# Substitutions in a minibinder against phage FluMu protein gp41

Target, phage FluMu protein gp41 from Burkholderiales: MPNFVGKFKKGMKIGKEVHMDYELREMTTEDMLEAEVEAPLSTPMNYKAAVAARQLVRVGSYEGPFTTGMVRKLHPVDFNELTMVGLDEVAKLGEDSSPSVETD

Starting binder: NHGLTPKEIRELRDELGKVEKLIKKSPEVLPMLENEEPEAKEQARALGLDSPAVMKMIEQHYKNDTKAVKVVRALLKARRDEILDLI

Folding the sequences together gives this model.
Amino acid sequence: MPNFVGKFKKGMKIGKEVHMDYELREMTTEDMLEAEVEAPLSTPMNYKAAVAARQLVRVGSYEGPFTTGMVRKLHPVDFNELTMVGLDEVAKLGEDSSPSVETD
Amino acid sequence: NHGLTPKEIRELRDELGKVEKLIKKSPEVLPMLENEEPEAKEQARALGLDSPAVMKMIEQHYKNDTKAVKVVRALLKARRDEILDLI
Repeated sequence: MPNFVGKFKKGMKIGKEVHMDYELREMTTEDMLEAEVEAPLSTPMNYKAAVAARQLVRVGSYEGPFTTGMVRKLHPVDFNELTMVGLDEVAKLGEDSSPSVETD
Repeated sequence: NHGLTPKEIRELRDELGKVEKLIKKSPEVLPMLENEEPEAKEQARALGLDSPAVMKMIEQHYKNDTKAVKVVRALLKARRDEILDLI
């Protein structure tokens, strides 16, 4: 699958610059398992920030490293978009392909 | 084991253990989120942050977290089943 490319509404501050565009790669099982070690799924807001930080390929011209803290410091509108992009895409594919979705 | 090396089988079994552990310890997160949302709204009201916009923000946060937990659990269960077929 191609990477998710989008634009922030308020942007991510890196050093003294604010960057408006981002690129995420597809979420992997390793991302999900490593995120759990850093921030348990029982704290889902921190958990999904940890997953998003692992998915980030670049923000503007900055190509990493990305941390959970960088994601957590985003304006709430940008945080919600970034952390939900991959999850919304997975949920959308289930709905578009058939009435069933990938759940237990 | 269908063409897998012993190293590959050990790596899949290690991954399976981690996946199963997370599946097993996460089911109570959903009712926890359901219980937390009204408490968060009450706290916001007590602080004078009771506008419709703030209430909707709180609702959206809990909706997003619930979706995240459900989707992550579904993906982990699919991976668990995939590993079990491989080994």

All structures and binding effects here were predicted from computer-generated interfaces, not measured.

1. The binder substitutions V72L and R73K were predicted to severely compromise affinity. In the starting design, V72 on helix 2 lay against target M32 and Y47, and R73 formed a salt bridge with target D104. Although both substitutions preserved chemical character, the variant could not be placed reliably on the target. The starting design was retained.

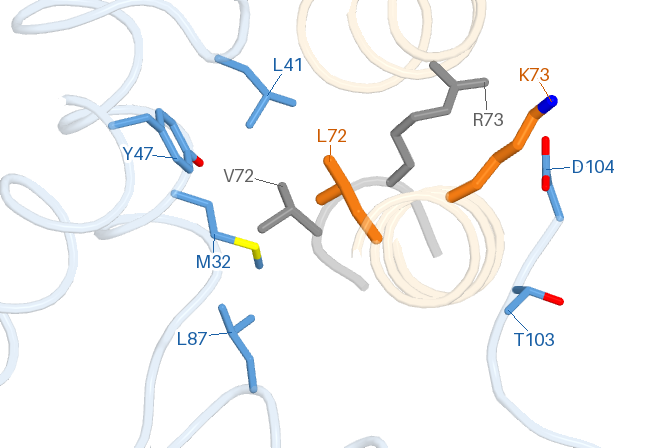
V72L and R73K overlaid on the earlier pose near target M32, Y47 and D104, with old side chains gray, new ones orange and target residues blue. Here and below, any dashes link polar atoms that lie close in one sampled model; the text follows the consensus of the predictions, so the two can differ.

2. The binder was altered by V72L alone, and its predicted grip loosened greatly. Leucine kept valine's contacts with target M32 and Y47 and also reached M27 and L87. Touching more residues did not mean fitting better: this hydrophobic site probably suited the compact valine, which stayed.

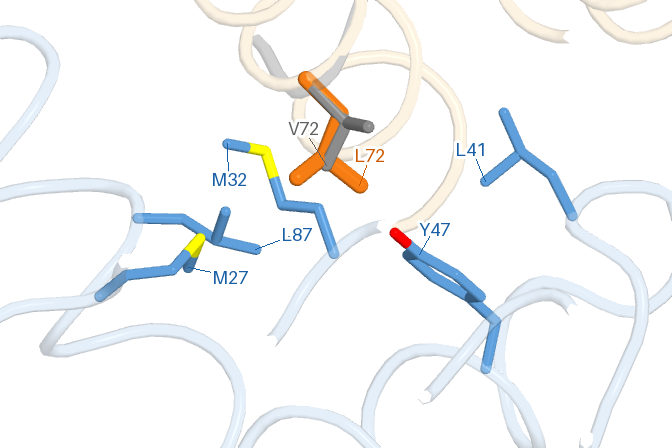
V72L among target M27, M32, Y47 and L87.

3. For K25T with L76V, the prediction was much weaker binding. Binder K25 on helix 1 had formed a salt bridge with target E36, and L76 on helix 2 had rested on target M32. No dependable pose emerged, and neither substitution was kept. Removing the charge, shortening the hydrophobic side chain or both could have been responsible.

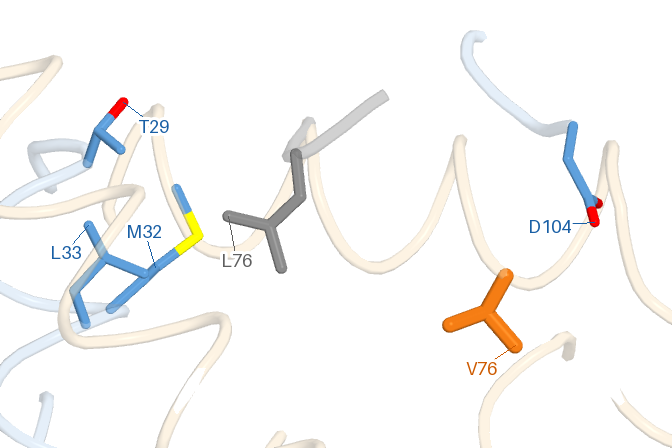
L76V overlaid on the earlier pose near target T29, M32 and L33.

4. The V69M variant was expected to bind far less avidly than the starting design. Methionine retained valine's contacts with target L41 and P44 and added Y47. On helix 1, binder V29 shifted from target S42 to L41, while binder M32 met S42. The longer side chain may have disturbed the seating of the helices, and V69 was retained.

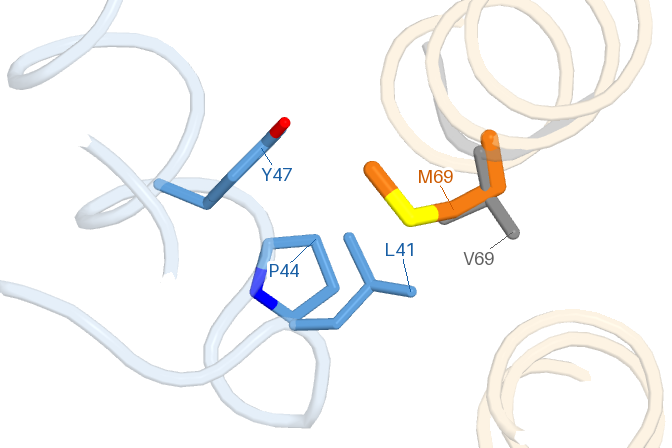
V69M beside target L41, P44 and Y47.

5. With V71I, R73K and A74K, the modelled interface was worse than the starting one. Binder position 71 kept target L87 but traded V90 for A91, and K73 preserved the salt bridge to target D104. K74 only grazed target E95, where alanine had lacked a steady partner. The contacts did not single out a cause, and all three were dropped.

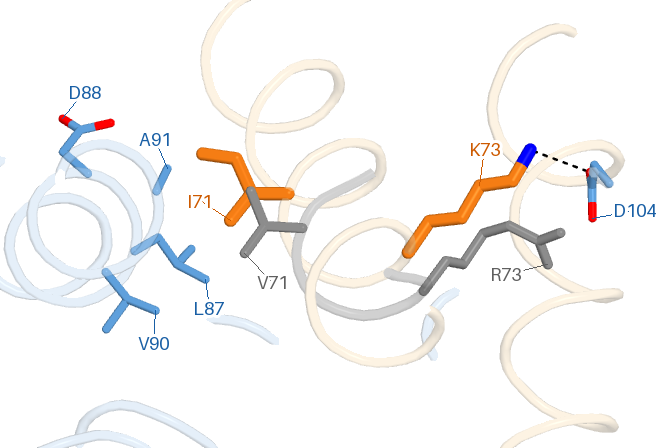
V71I and R73K with target L87, V90, A91 and D104.

6. The K18I substitution was predicted to cut affinity sharply. Binder K18 had leaned on target L33, presumably through the hydrocarbon part of its side chain. Isoleucine might seem a natural partner for leucine, but the variant gave no reliable pose from which to explain the loss. Lysine stayed.

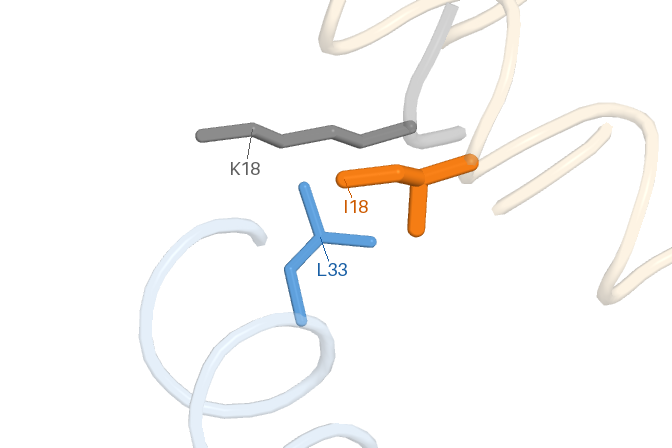
K18I next to target L33.

7. The binder was altered by A74M, which tightened its predicted grip. Alanine had made no lasting contact, whereas methionine reached target V90. A long, flexible, nonpolar side chain apparently bridged a gap between helix 2 and the target's hydrophobic surface. This variant became the best design so far.

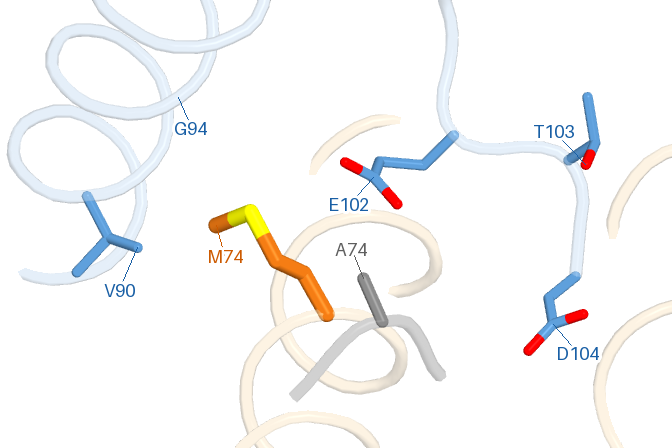
A74M near target V90 and G94.

8. For K67L with R73H, predicted binding was about unchanged. Binder K67 had touched target M84 and A91 and formed a salt bridge with D88; leucine lay against M84 and L87 instead. H73 lost arginine's marginal contact with target D104, and binder V29 gained target L41. New hydrophobic contacts may have offset the lost charge pair. The variant was not adopted.

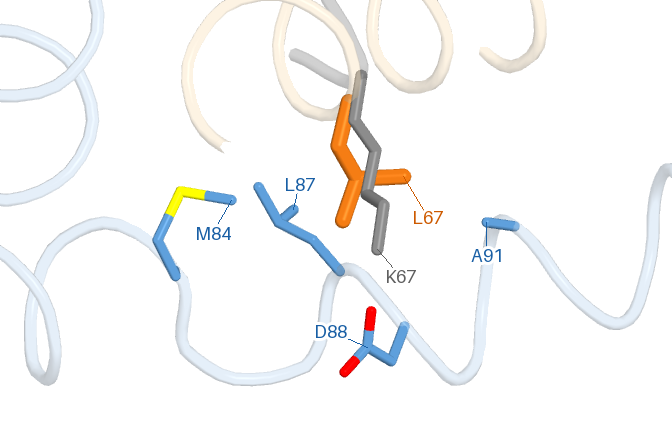
K67L with target M84, L87, D88 and A91.

9. The variant combining E34D, V72L and R73K was expected to bind far less avidly than the best design so far. Binder E34 had had no steady partner and R73 had only brushed target D104, while V72 had sat against target M32 and Y47. The variant had no trustworthy pose and was discarded. V72L, already damaging alone, was the likeliest cause.

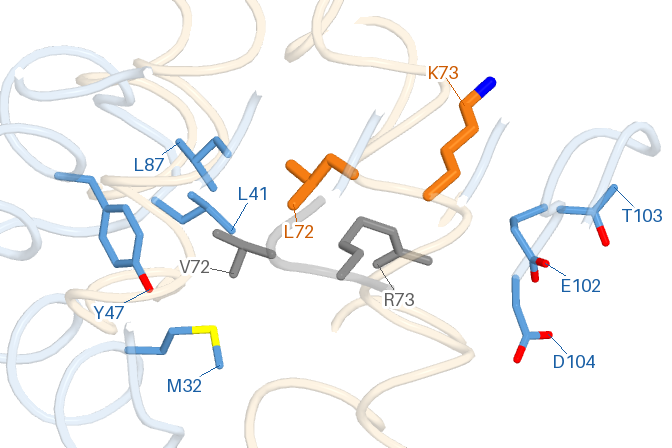
V72L and R73K overlaid on the earlier pose near target M32, Y47 and D104.

10. With E15R and L33Y, the computed interface was far worse than that of the best design so far. Binder E15 had skimmed target T29 and L33, and binder L33 had rested on target P44. Either larger side chain might have crowded helix 1 against the target, but without a reliable pose this remained conjecture. Neither was kept.

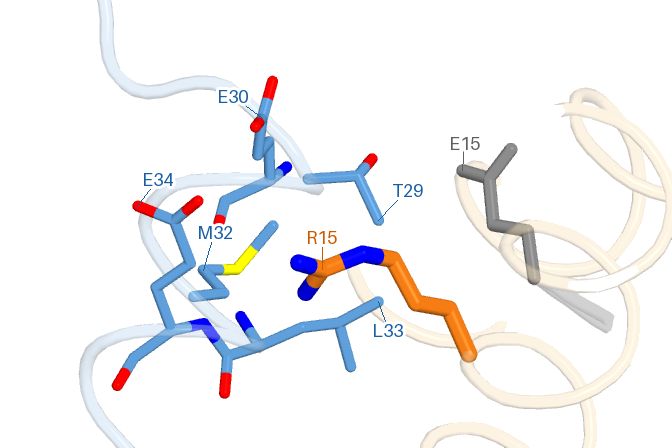
E15R overlaid on the earlier pose near target T29, E30 and L33.

11. The substitutions E15R, L75M and L76F were predicted to compromise affinity heavily. Both binder leucines had contacted target M32, with L75 also reaching V90, while E15 had lain at the fringe near target T29 and L33. The variant could not be positioned with confidence and was dropped. Disrupted packing around target M32 was plausible, though E15R could also have contributed.

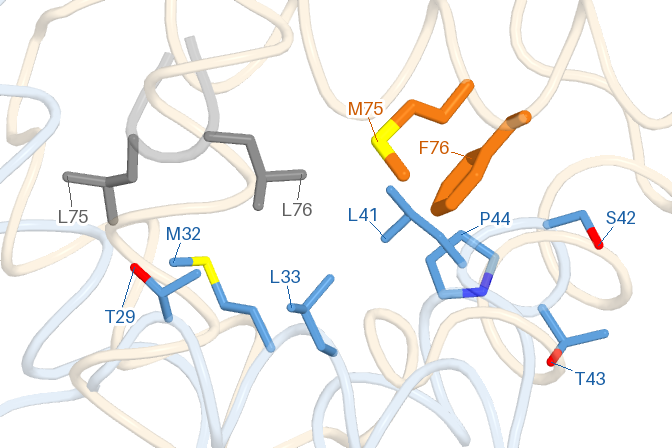
L75M and L76F overlaid on the earlier pose near target T29, M32 and L33.

12. The binder was altered by D65N and A68F, and its predicted grip tightened. N65 stayed against target P44 and replaced the salt bridge to K48 with a hydrogen bond. Where A68 had touched only target K48, phenylalanine met M27, Y47, K48, V51, M84 and L87, suggesting that its ring filled a largely hydrophobic pocket. Binder V29 and M32 gained target L41 and S42, respectively, while binder L33 and V69 lost P44 and binder V72 lost Y47. The two substitutions, whose effects were not separated, were both carried forward.

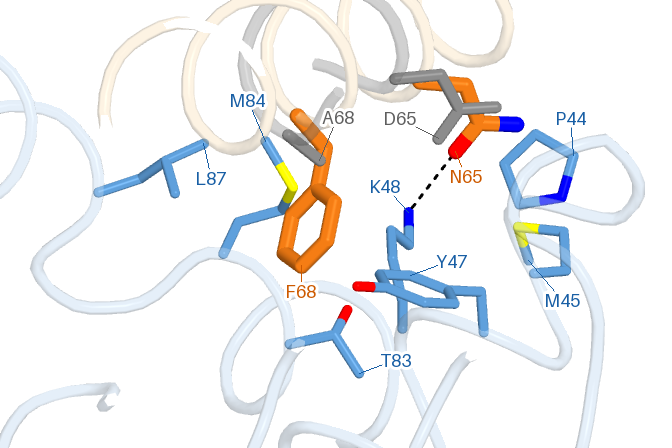
A68F and D65N among target P44, Y47, K48, M84 and L87.

13. For M32R, E34I and N65D together, the prediction was greatly reduced binding. Binder M32 had touched target S42, E34 had lacked a steady contact, and N65 had hydrogen-bonded to target K48. No reliable pose resulted, and the variant was set aside. Because aspartate returned alongside two other changes, this did not establish that position 65 needed asparagine.

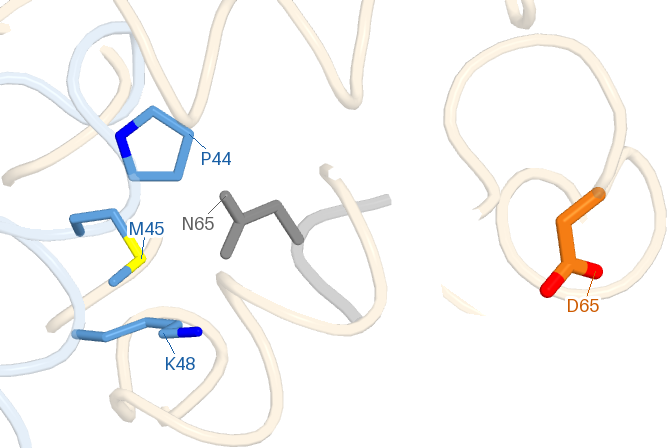
N65D overlaid on the earlier pose near target P44, M45 and K48.

14. The variant with K18V, V72M and M74N was expected to bind much less avidly than the best design so far. V18 still touched target L33, and M72 extended beyond target M32 to L41 and Y47. N74 lost the contacts that methionine had by then made with target A91 and G94. Binder V29 and V69 also lost target S42 and L41, respectively. Crowding at 72 and lost nonpolar reach at 74 would both fit earlier results. None was kept.

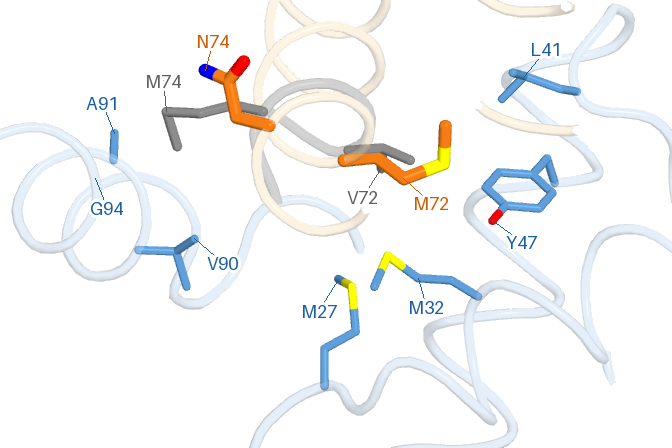
V72M and M74N with target M32, L41, Y47, A91 and G94.

15. With K21A, P27G and A78M, the modelled interface was better than that of the best design so far. Binder positions 21 and 27 made no steady target contact before or after. M78 reached target L93, which alanine had not, and binder L22 gained target M32. Extending the hydrophobic face of helix 2 was a plausible explanation, although the helix 1 substitutions may have acted indirectly. All three were carried forward.

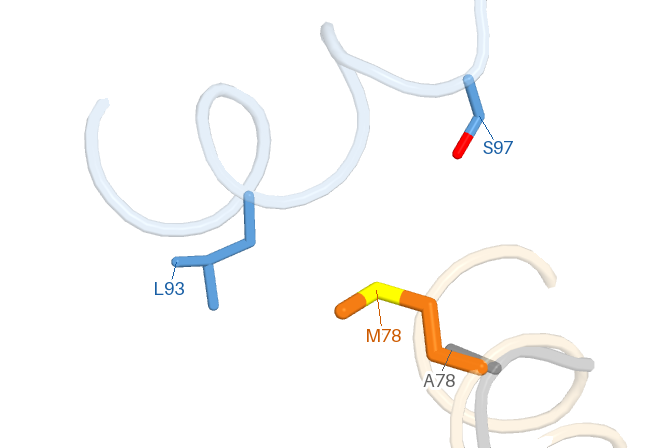
A78M near target L93 and S97.

16. The S26I and L33K substitutions were predicted to weaken affinity greatly. Both turned glancing contacts into firmer ones: I26 lay against target L41, and K33 lay against P44 and hydrogen-bonded to the backbone of S42. Binder L22, however, swapped target M32 for L33, while binder V19 and V29 lost target L33 and L41, respectively. The local gains may have cost helix 1 its wider fit, and the pair was dropped.

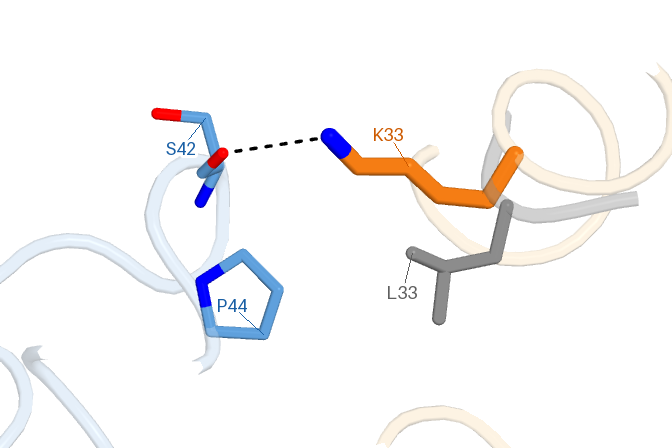
L33K beside target S42 and P44.

17. The binder was altered by V19S and L22T, leaving its predicted grip far looser. V19 had rested on target L33, and L22 on target M32, E36 and L41. The smaller, polar replacements probably stripped helix 1 of hydrophobic support, though there was no dependable pose to confirm it. Both original residues stayed.

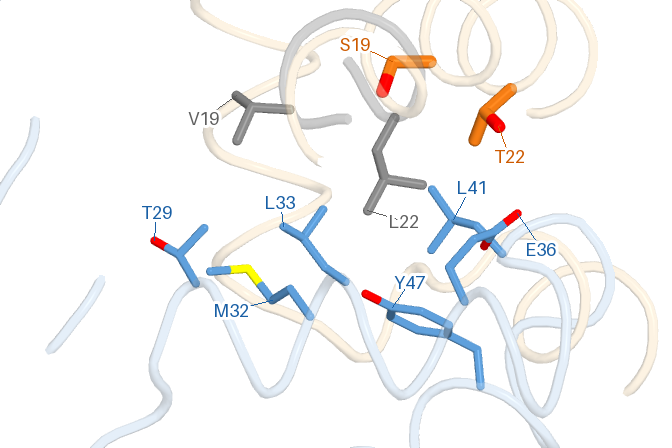
L22T and V19S overlaid on the earlier pose near target M32, L33, E36 and L41.

18. For E15Q, the prediction was essentially no change in binding. Glutamate had only grazed target T29 and L33, and glutamine settled against T29. The negative charge at this peripheral position seemed to matter little, and the substitution was not adopted.

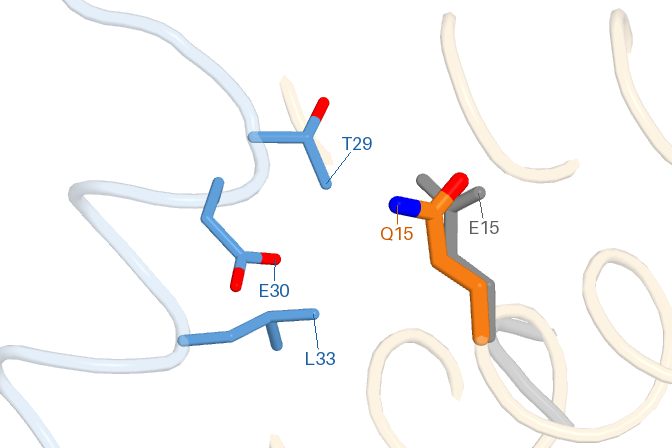
E15Q near target T29, E30 and L33.

The best design overall was variant 15, carrying K21A, P27G, D65N, A68F, A74M and A78M. It was predicted to bind far better than the starting design, and its interface was modelled with confidence.

Final binder: NHGLTPKEIRELRDELGKVEALIKKSGEVLPMLENEEPEAKEQARALGLDSPAVMKMIEQHYKNNTKFVKVVRMLLKMRRDEILDLI

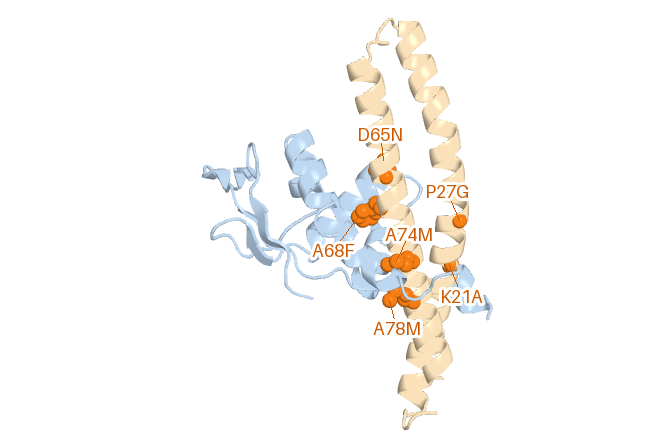
The final complex, with the target pale blue, the binder pale orange and side chains that differ from the start shown as orange spheres.

Against this target, the predictions favored a long hydrophobic face on binder helix 2. It had an aromatic ring at 68 among target Y47, V51, M84 and L87, and methionines at 74 and 78 reaching target V90 and L93. Of these gains, only A74M was shown in isolation. Compact valines were preferred at 69 and 72, and L75 and L76 remained against target M32. On helix 1, the favored design kept lysine at 18 and nonpolar V19 and L22 over target L33, M32 and L41. Binder K25, N65 and K67 supplied polar partners for target E36, K48 and D88, respectively, although the last pairing appeared replaceable.

The predictions argued against enlarging 69 or 72 and against isoleucine at 18. Less certainly, since the substitutions came in combination, they disfavored small polar residues at 19 and 22, and tyrosine or lysine at 33. Added nonpolar bulk fared best where an alanine had left room beside the target.